The starting design is an antibody Fv, modelled against a DUF1971 domain-containing protein from Bradyrhizobium sp.

Target: MNEQSELWQAIPPGLPADVVAYGRTPDFTPQTLPAAFKSAHTTKSGVWGLIRVLEGRLSYHLELPHEGSKLVSAGETAPIPPNIPHRVAFVEGGRFFVEFFKKRNP

Starting design: VH: EVQLLESGGGLVQPGGSLRLSCAASGLTFNIYGMTWVRQAPGKGLEWVSGIYPSSDLIYYADSVKGRFTISRDNSKNTLYLQMNSLRAEDTAVYYCAKEYYGFDVIDYWGQGTLVTVSS VL: DIQMTQSPSSLSASVGDRVTITCRSSQGISNYVAWYQQKPEKAPQSLIYAAKYLQSGVPSRFSGSGSGTDFTLTISNLQPEDFATYYCQQYYDDLYTFGGGTKVEIK

Backbone model:
């Protein structure tokens, strides 16, 4: 078993069925990526992210205790679970955005 | 430069209504959650209501639920608070504030507008 | 409803002092705590998010710590412009709540 297998187990393959989209970031490039996304961070409690890479390649890093990284290429996505500290970095230039999801709360 | 400018405060009798507005500039308004926070004279901060970038997700403090309505018009970069059935305890400075996307924590505050509910 | 209990309610200190303000939540809230500074007759200003990260432009003499239920704001080398009331706030759930505030006064 390698780090990629453990990364896949720590990051689910998709979003839960009971969440709905409520917003997104603007498109980010290497010149526009905020510092907050370059260092360890989490989304708000209960909020899932979905990384959507439009161009190039993005490195998505988990923080302790969930060490690991995942490369996300153009046309691919990766879910960001709540409560897992993570950060992102461009590998081959590019453009991406994050879409945000949470449970509807009437 | 981000600016949030509240307006619509004033003196109103108990049972009356007011509509507060918050004009936002220097930002892409439709990607941020927005909130109202109030402060009664000489008192601390009290969260009132929040609205996500999607107008489908709206939350209220128990003290205002059923009387206040938060809304936003993303085409006008404006947040609103419709306040009905006003009571003396609603007297406060009302602040508009914006949240940072994904973190949903307040990172910027307006200057506030005073609402006085007095007979 | 998540309650935030802030202490002390006020304190007096001299320029150059280190002051510590604490905030306790009624349940575990991980690191979803923010701190705000409010000077007399002014709007609040955002100071710290996620318990420990400084907002842009905040001097490094401010620091935050804590996780779970116990959180601390520390001001090292207190300056005259740090006279203000400080509030903690949870943003763990969608019904944000503030602590009662700590007024920092110069001796």
């Amino acid at each position: 078993m390698n780090e990629q297998s453990e990364l896949w187990q720590a990051i689910p393959p998709g979003l839960p069925a009971d969440v709905v989209a409520y917003g997104r970031t603007p498109d980010f490039t290497p010149q526009t990526l905020p510092a907050a996304f370059k260092s360890a961070h989490t989304t708000k409690s209960g909020v899932w992210g979905l990384i959507r890479v439009l161009e190039g390649r993005l490195s998505y890093h988990l923080e302790l205790p969930h060490e690991g990284s995942k490369l996300v290429s153009a046309g691919e996505t990766a879910p960001i679970p709540p409560n897992i500290p993570h950060r992102v970095a461009f590998v081959e230039g590019g453009r991406f955005f994050v879409e945000f999801f949470k449970k509807r709360n009437p | 430069e981000v600016q949030l400018l509240e307006s619509g405060g004033g003196l109103v009798q108990p049972g009356g209504s007011l509509r507060l507005s918050c004009a936002a500039s220097g930002l892409t308004f439709n990607i941020y959650g927005m909130t109202w926070v109030r402060q009664a004279p000489g008192k601390g901060l009290e969260w009132v209501s929040g609205i996500y970038p999607s107008s489908d997700l709206i939350y209220y403090a128990d003290s205002v639920k059923g009387r206040f309505t938060i809304s936003r018009d993303n085409s006008k970069n404006t947040l609103y608070l419709q306040m009905n059935s006003l009571r003396a305890e609603d007297t406060a400075v009302y602040y508009c504030a914006k949240e940072y996307y994904g973190f949903d924590v307040i990172d910027y505050w307006g200057q506030g507008t005073l609402v006085t509910v007095s007979s | 409803d998540i309650q935030m209990t802030q202490s002390p309610s006020s304190l007096s200190a001299s320029v150059g002092d280190r002051v510590t303000i604490t905030c306790r939540s009624s349940q575990g809230i991980s690191n979803y705590v923010a701190w705000y500074q409010q000077k007399p007759e002014k709007a609040p200003q955002s100071l710290i998010y996620a318990a420990k990260y400084l907002q842009s432009g905040v001097p490094s003499r401010f620091s935050g710590s804590g996780s779970g239920t116990d959180f601390t704001l520390t001001i090292s080398n207190l300056q005259p412009e740090d006279f203000a009331t400080y509030y903690c706030q949870q943003y763990y759930d969608d019904l944000y709540t503030f602590g009662g505030g700590t007024k920092v006064e110069i001796k």

Binder residues are prefixed H: (heavy) or L: (light) and numbered sequentially along each chain; unprefixed residues are the target's. CDR-H2 lies against the strand residues Tyr22 and Lys102, CDR-H3 reaches Pro26, Phe28 and Phe37, and the light chain meets the loop around Lys44.

Nothing here is measured: every structure and outcome is a computed prediction. Each step mutates the running best, and only improvements carry forward.

How would you rate H:Asp104 to Ile with L:Tyr32 to Phe for predicted binding? Harmful, most likely. Both keep their packing but shed polar groups, removing hydrogen bonds from H:Asp104 to Tyr22 and from L:Tyr32 to Asn83 and the Thr43 backbone. Greasy replacements seem to suit this polar patch poorly.

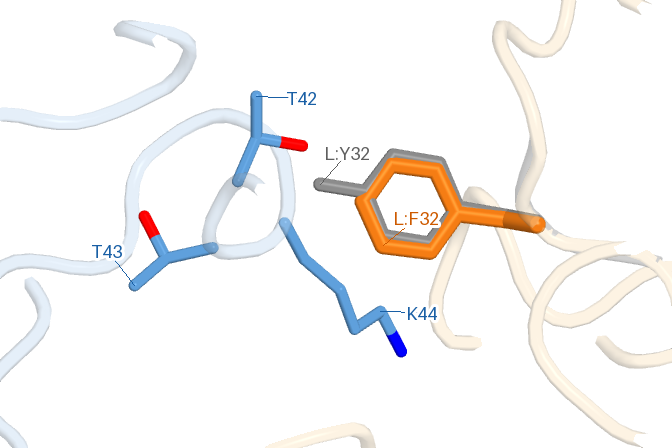
L:Tyr32 to Phe near Thr42, Thr43 and Lys44, with the old side chain overlaid in gray, the new one orange and target residues blue. Dashes in these pictures mark polar contacts in a single prediction; the description keeps to bonds found in a majority of the models.

Where does H:Pro53 to Tyr with H:Tyr59 to Val land relative to the running best? Below it, in the prediction. The new tyrosine lies along Tyr22 to Arg24 and bonds to Glu99, but the pose shifts. Short valine loses the hydrogen bond to Lys102 and the packing on Asn105, which may outweigh those gains.

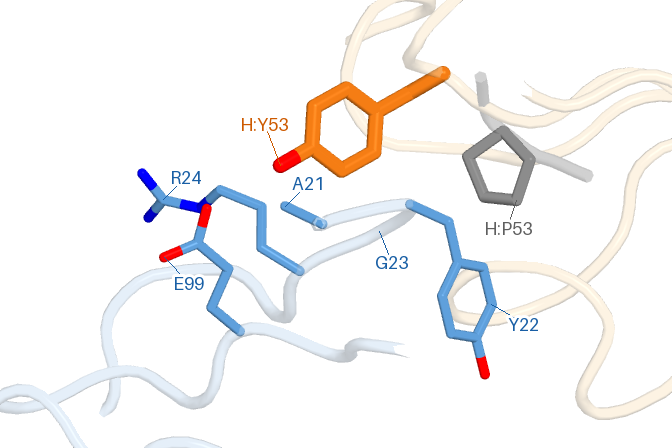
H:Pro53 to Tyr beside Tyr22, Gly23, Arg24 and Glu99.

Is the predicted effect on affinity of L:Asn31 to Ile, L:Tyr32 to Thr and L:Asp94 to Gln positive, negative or null? Strongly negative. No reliable pose emerges, so the new contacts are unknown. L:Asn31 only grazed Thr42; likelier causes are the loss of the L:Tyr32 ring and of the charge that paired L:Asp94 with Lys44 and Lys102.

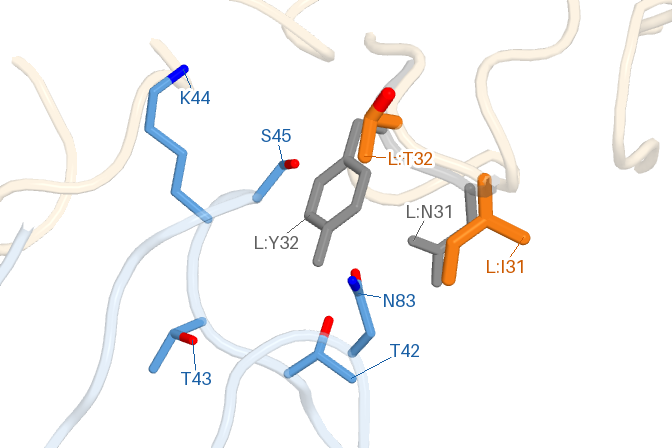
L:Tyr32 to Thr and L:Asn31 to Ile, laid onto the earlier pose near Thr42 to Ser45 and Asn83.

How do H:Tyr59 to Gln and L:Tyr92 to Ile rate for modelled binding? Probably harmful. Glutamine can hydrogen-bond, yet finds no lasting partner where tyrosine reached Lys102. Isoleucine gives up the packing on Ser45 and only brushes Lys44.

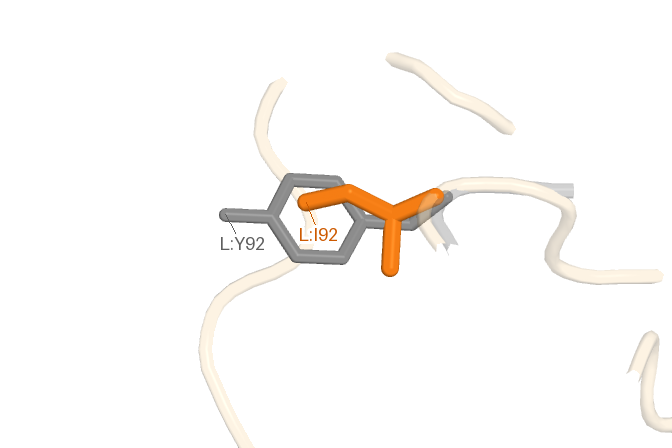
L:Tyr92 to Ile, with the old binder overlaid and no target residue close enough to draw.

Where does the variant with H:Tyr101 to Arg and L:Tyr53 to Arg land? Below the running best, as modelled. H:Tyr101 rested on Thr25, Pro26, Phe28 and Phe37; arginine instead sits near Arg24, where like charges probably repel, and the pose moves. L:53 hardly meets the target either way.

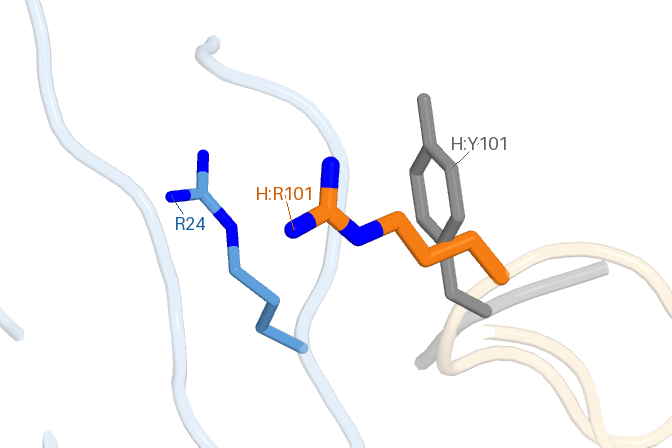
H:Tyr101 to Arg near Arg24, with the old binder laid onto the new pose.

Do H:Pro53 to Ser, L:Tyr91 to Gly and L:Tyr92 to Ser raise affinity, lower it or leave it alone? The predicted effect is about null. H:Ser53 trades packing on Tyr22 for a bond to its backbone, while the shortened light-chain residues let go of Lys44 and Ser45. In the shifted pose, H:Asp104 forms a salt bridge with Lys44, perhaps compensating.

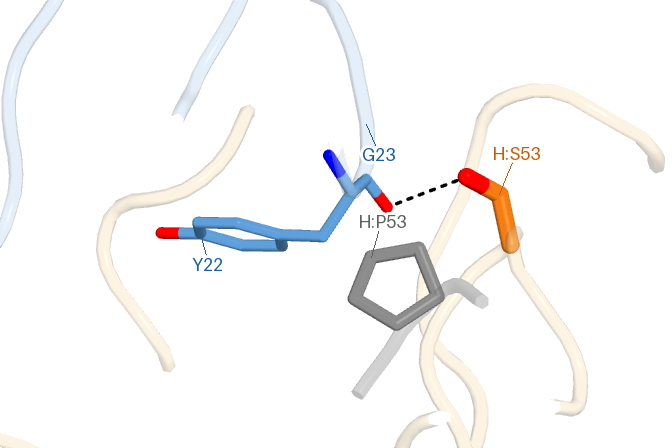
H:Pro53 to Ser beside Tyr22 and Gly23.

How would you rate H:Ser54 to Lys with H:Gly102 to Ile? Likely harmful to predicted binding. Lysine still leans on Tyr22 and isoleucine finds Phe37, but both positions lose backbone hydrogen bonds, to Tyr22 and Lys44 respectively. The larger side chains may hinder close approach of the main chains.

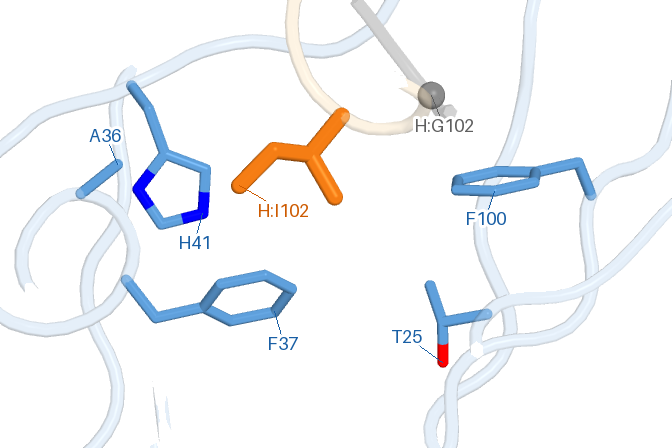
H:Gly102 to Ile among Thr25, Ala36, Phe37, His41 and Phe100.

Where does H:Ser54 to Asn with H:Leu57 to Phe land? Above the running best in the prediction, so both carry forward. Asparagine bonds to the Tyr22 backbone, as serine did. Leucine touched Tyr22, Lys102 and Arg104; phenylalanine adds Val20, Lys103 and Asn105. A flat ring plausibly suits this surface of aromatic and long aliphatic side chains.

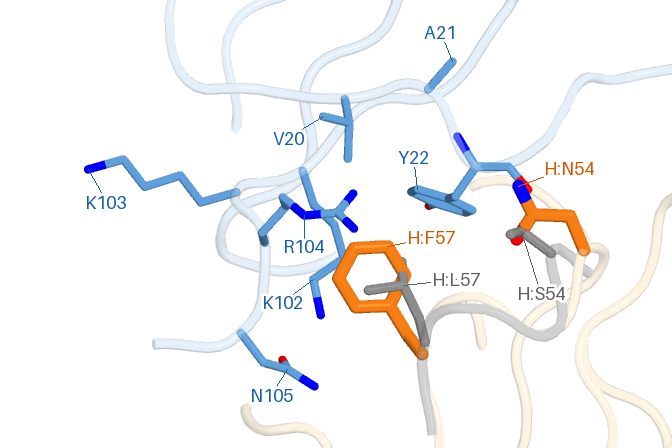
H:Leu57 to Phe and H:Ser54 to Asn against Val20 to Tyr22 and Lys102 to Asn105.

Is the computed effect of H:Pro53 to Ser, H:Phe57 to Leu and H:Phe103 to Tyr positive, negative or null? Negative, by a wide margin. Leucine retreats to Tyr22 and Lys102, serine again bonds to the Tyr22 backbone, and H:Tyr103 exchanges Ala36 for Thr43 and Phe100. Lost coverage at H:57 is a plausible cause, though it is not isolated.

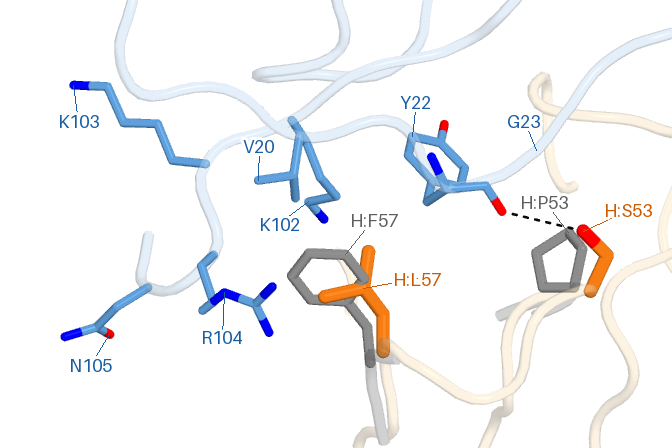
H:Phe57 to Leu and H:Pro53 to Ser near Val20, Tyr22, Gly23 and Lys102 to Asn105.

How do H:Tyr101 to Pro, L:Tyr32 to His and L:Tyr91 to Ala rate for predicted binding? Beneficial, most likely, and all three are kept. Proline leaves Phe28 and Phe37 to sit, uncharged, on Arg24 and Thr25, and may stiffen CDR-H3. Histidine, still a polar ring, packs on Lys44 and bonds to the Thr42 backbone. L:Ala91 restores a backbone bond to Lys44 that the running best had lost.

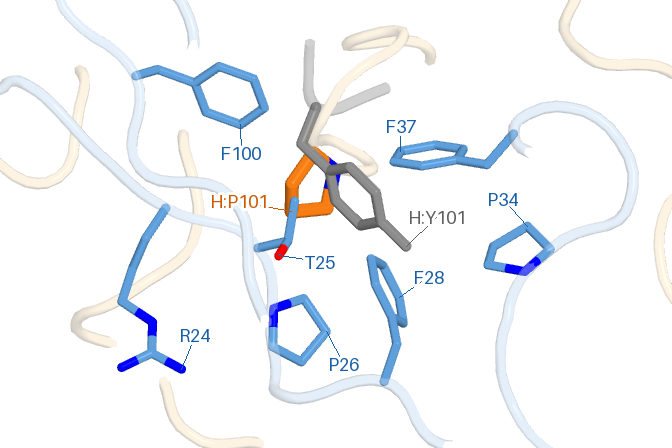
H:Tyr101 to Pro near Arg24 to Pro26, Phe28 and Phe37.

Where does H:Phe57 to Trp with H:Pro101 to Gly land? Far below the running best, as computed. Tryptophan covers much the same surface as phenylalanine, so its contacts explain little. Glycine leaves Arg24, scarcely reaches Thr25 and may loosen the loop.

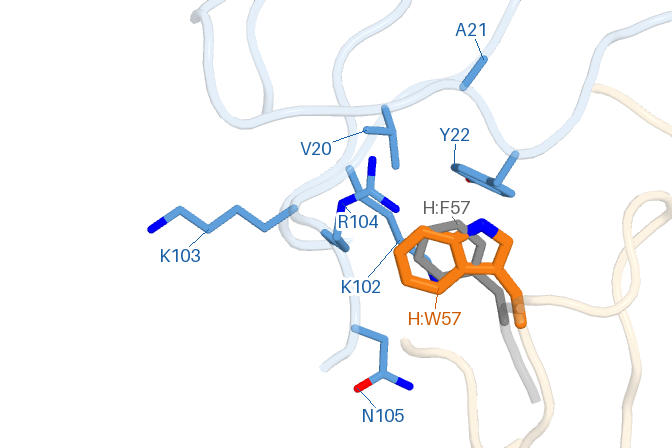
H:Phe57 to Trp against Val20 to Tyr22 and Lys102 to Asn105.

Is the effect of H:Tyr59 to Leu with L:Asp94 to Asn on predicted affinity positive, negative or null? Negative. Leucine cannot make tyrosine's hydrogen bonds to Lys102 and Asn105. Asparagine keeps aspartate's shape without its charge, so salt bridges to both lysines become a hydrogen bond to Lys44.

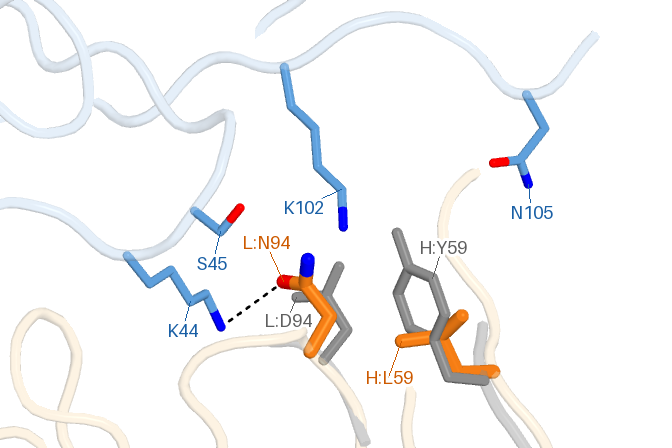
L:Asp94 to Asn and H:Tyr59 to Leu near Lys44, Lys102 and Asn105.

How would you rate H:Tyr59 to Trp, again with L:Asp94 to Asn? Very harmful to modelled binding. Tryptophan only skims Lys102 and Asn105, and asparagine now bonds to Lys102. With the other mutation shared, tryptophan looks a poorer fit than leucine, so an aromatic ring alone seems insufficient.

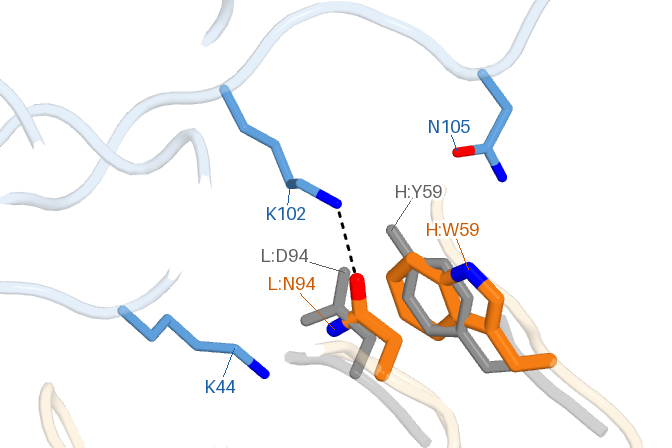
L:Asp94 to Asn and H:Tyr59 to Trp near Lys44, Lys102 and Asn105.

Where does H:Tyr100 to Phe with L:Ser30 to Asn land? Above the running best, by prediction, and both carry forward. Without its hydroxyl, the ring spreads from Pro34 to Pro26 and Phe28, a nonpolar patch that should suit it. The longer asparagine keeps serine's bond to Thr42 and adds one to Asn83.

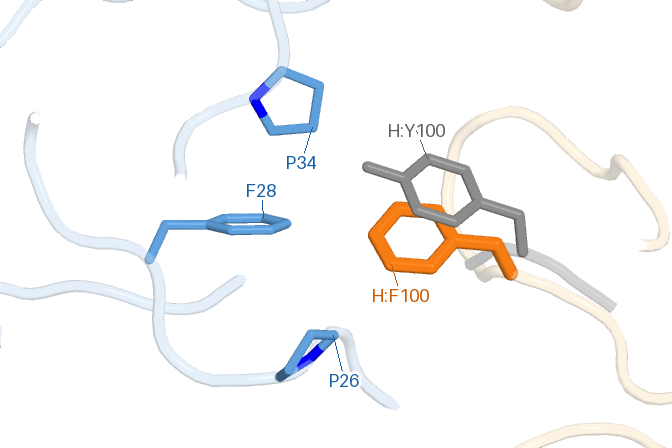
H:Tyr100 to Phe against Pro26, Phe28 and Pro34.

Is the predicted effect of L:Tyr49 to Phe with L:Asp94 to Leu positive, negative or null? Negative. The framework ring at L:49 rests on Ala36 either way. Leucine touches Lys44 and Lys102 but forfeits the Lys102 salt bridge, probably the costlier change.

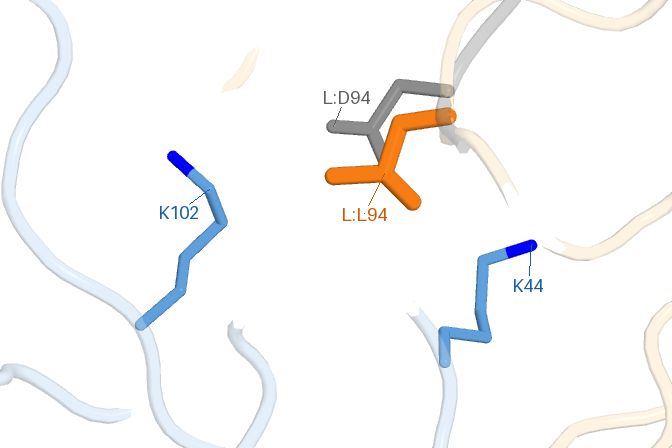
L:Asp94 to Leu beside Lys44 and Lys102.

How do H:Pro53 to Ser, H:Asp104 to Ser and L:Tyr53 to His rate for computed binding? Neutral, most likely. H:Ser53 swaps packing on Gly23 for a bond to the Tyr22 backbone, and H:Ser104 replaces the Lys44 salt bridge with a hydrogen bond. Histidine stays on the helix at Ala35 and Ala36 but loses the bond to Ser39.

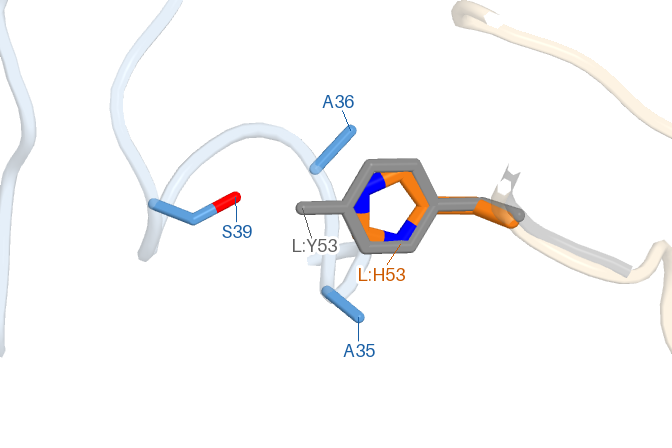
L:Tyr53 to His near Ala35, Ala36 and Ser39.

The best design overall comes from step 14, with a confidently modelled interface and predicted binding far better than the start. It carries H:Asn54, H:Phe57, H:Phe100, H:Pro101, L:Asn30, L:His32 and L:Ala91.

Final design: VH: EVQLLESGGGLVQPGGSLRLSCAASGLTFNIYGMTWVRQAPGKGLEWVSGIYPNSDFIYYADSVKGRFTISRDNSKNTLYLQMNSLRAEDTAVYYCAKEFPGFDVIDYWGQGTLVTVSS VL: DIQMTQSPSSLSASVGDRVTITCRSSQGINNHVAWYQQKPEKAPQSLIYAAKYLQSGVPSRFSGSGSGTDFTLTISNLQPEDFATYYCQQAYDDLYTFGGGTKVEIK

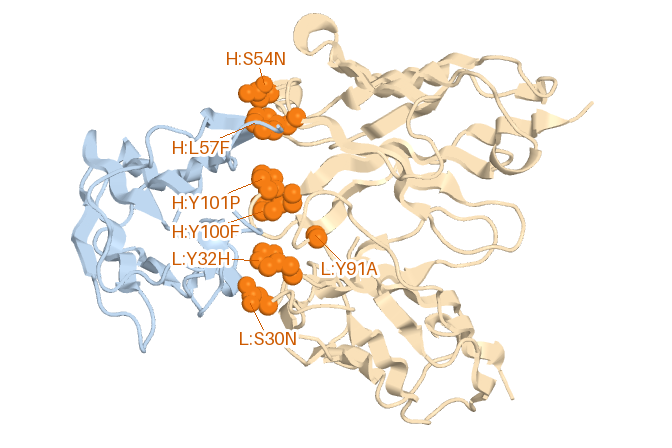
The final complex, with the target pale blue, the binder pale orange and side chains that differ from the start as orange spheres.

Since mutations always come in groups, individual preferences are inferred. Around Tyr22 and Lys102, the predictions favor phenylalanine at H:57, a small polar residue at H:54 for the strand backbone, tyrosine at H:59 and a negative charge at L:94. Every variant replacing either of the last two fares worse. From Arg24 to Pro34, they favor nonpolar rings, H:Phe100 and H:Pro101. The loop around Lys44 suits hydrogen-bonding partners: L:Asn30, a polar ring at L:32, and aspartate or serine at H:104. They argue against positive charge near Arg24, tryptophan at H:57 or H:59, glycine at H:101, bulk at H:102, and trading polar contacts around the lysines for hydrophobic packing.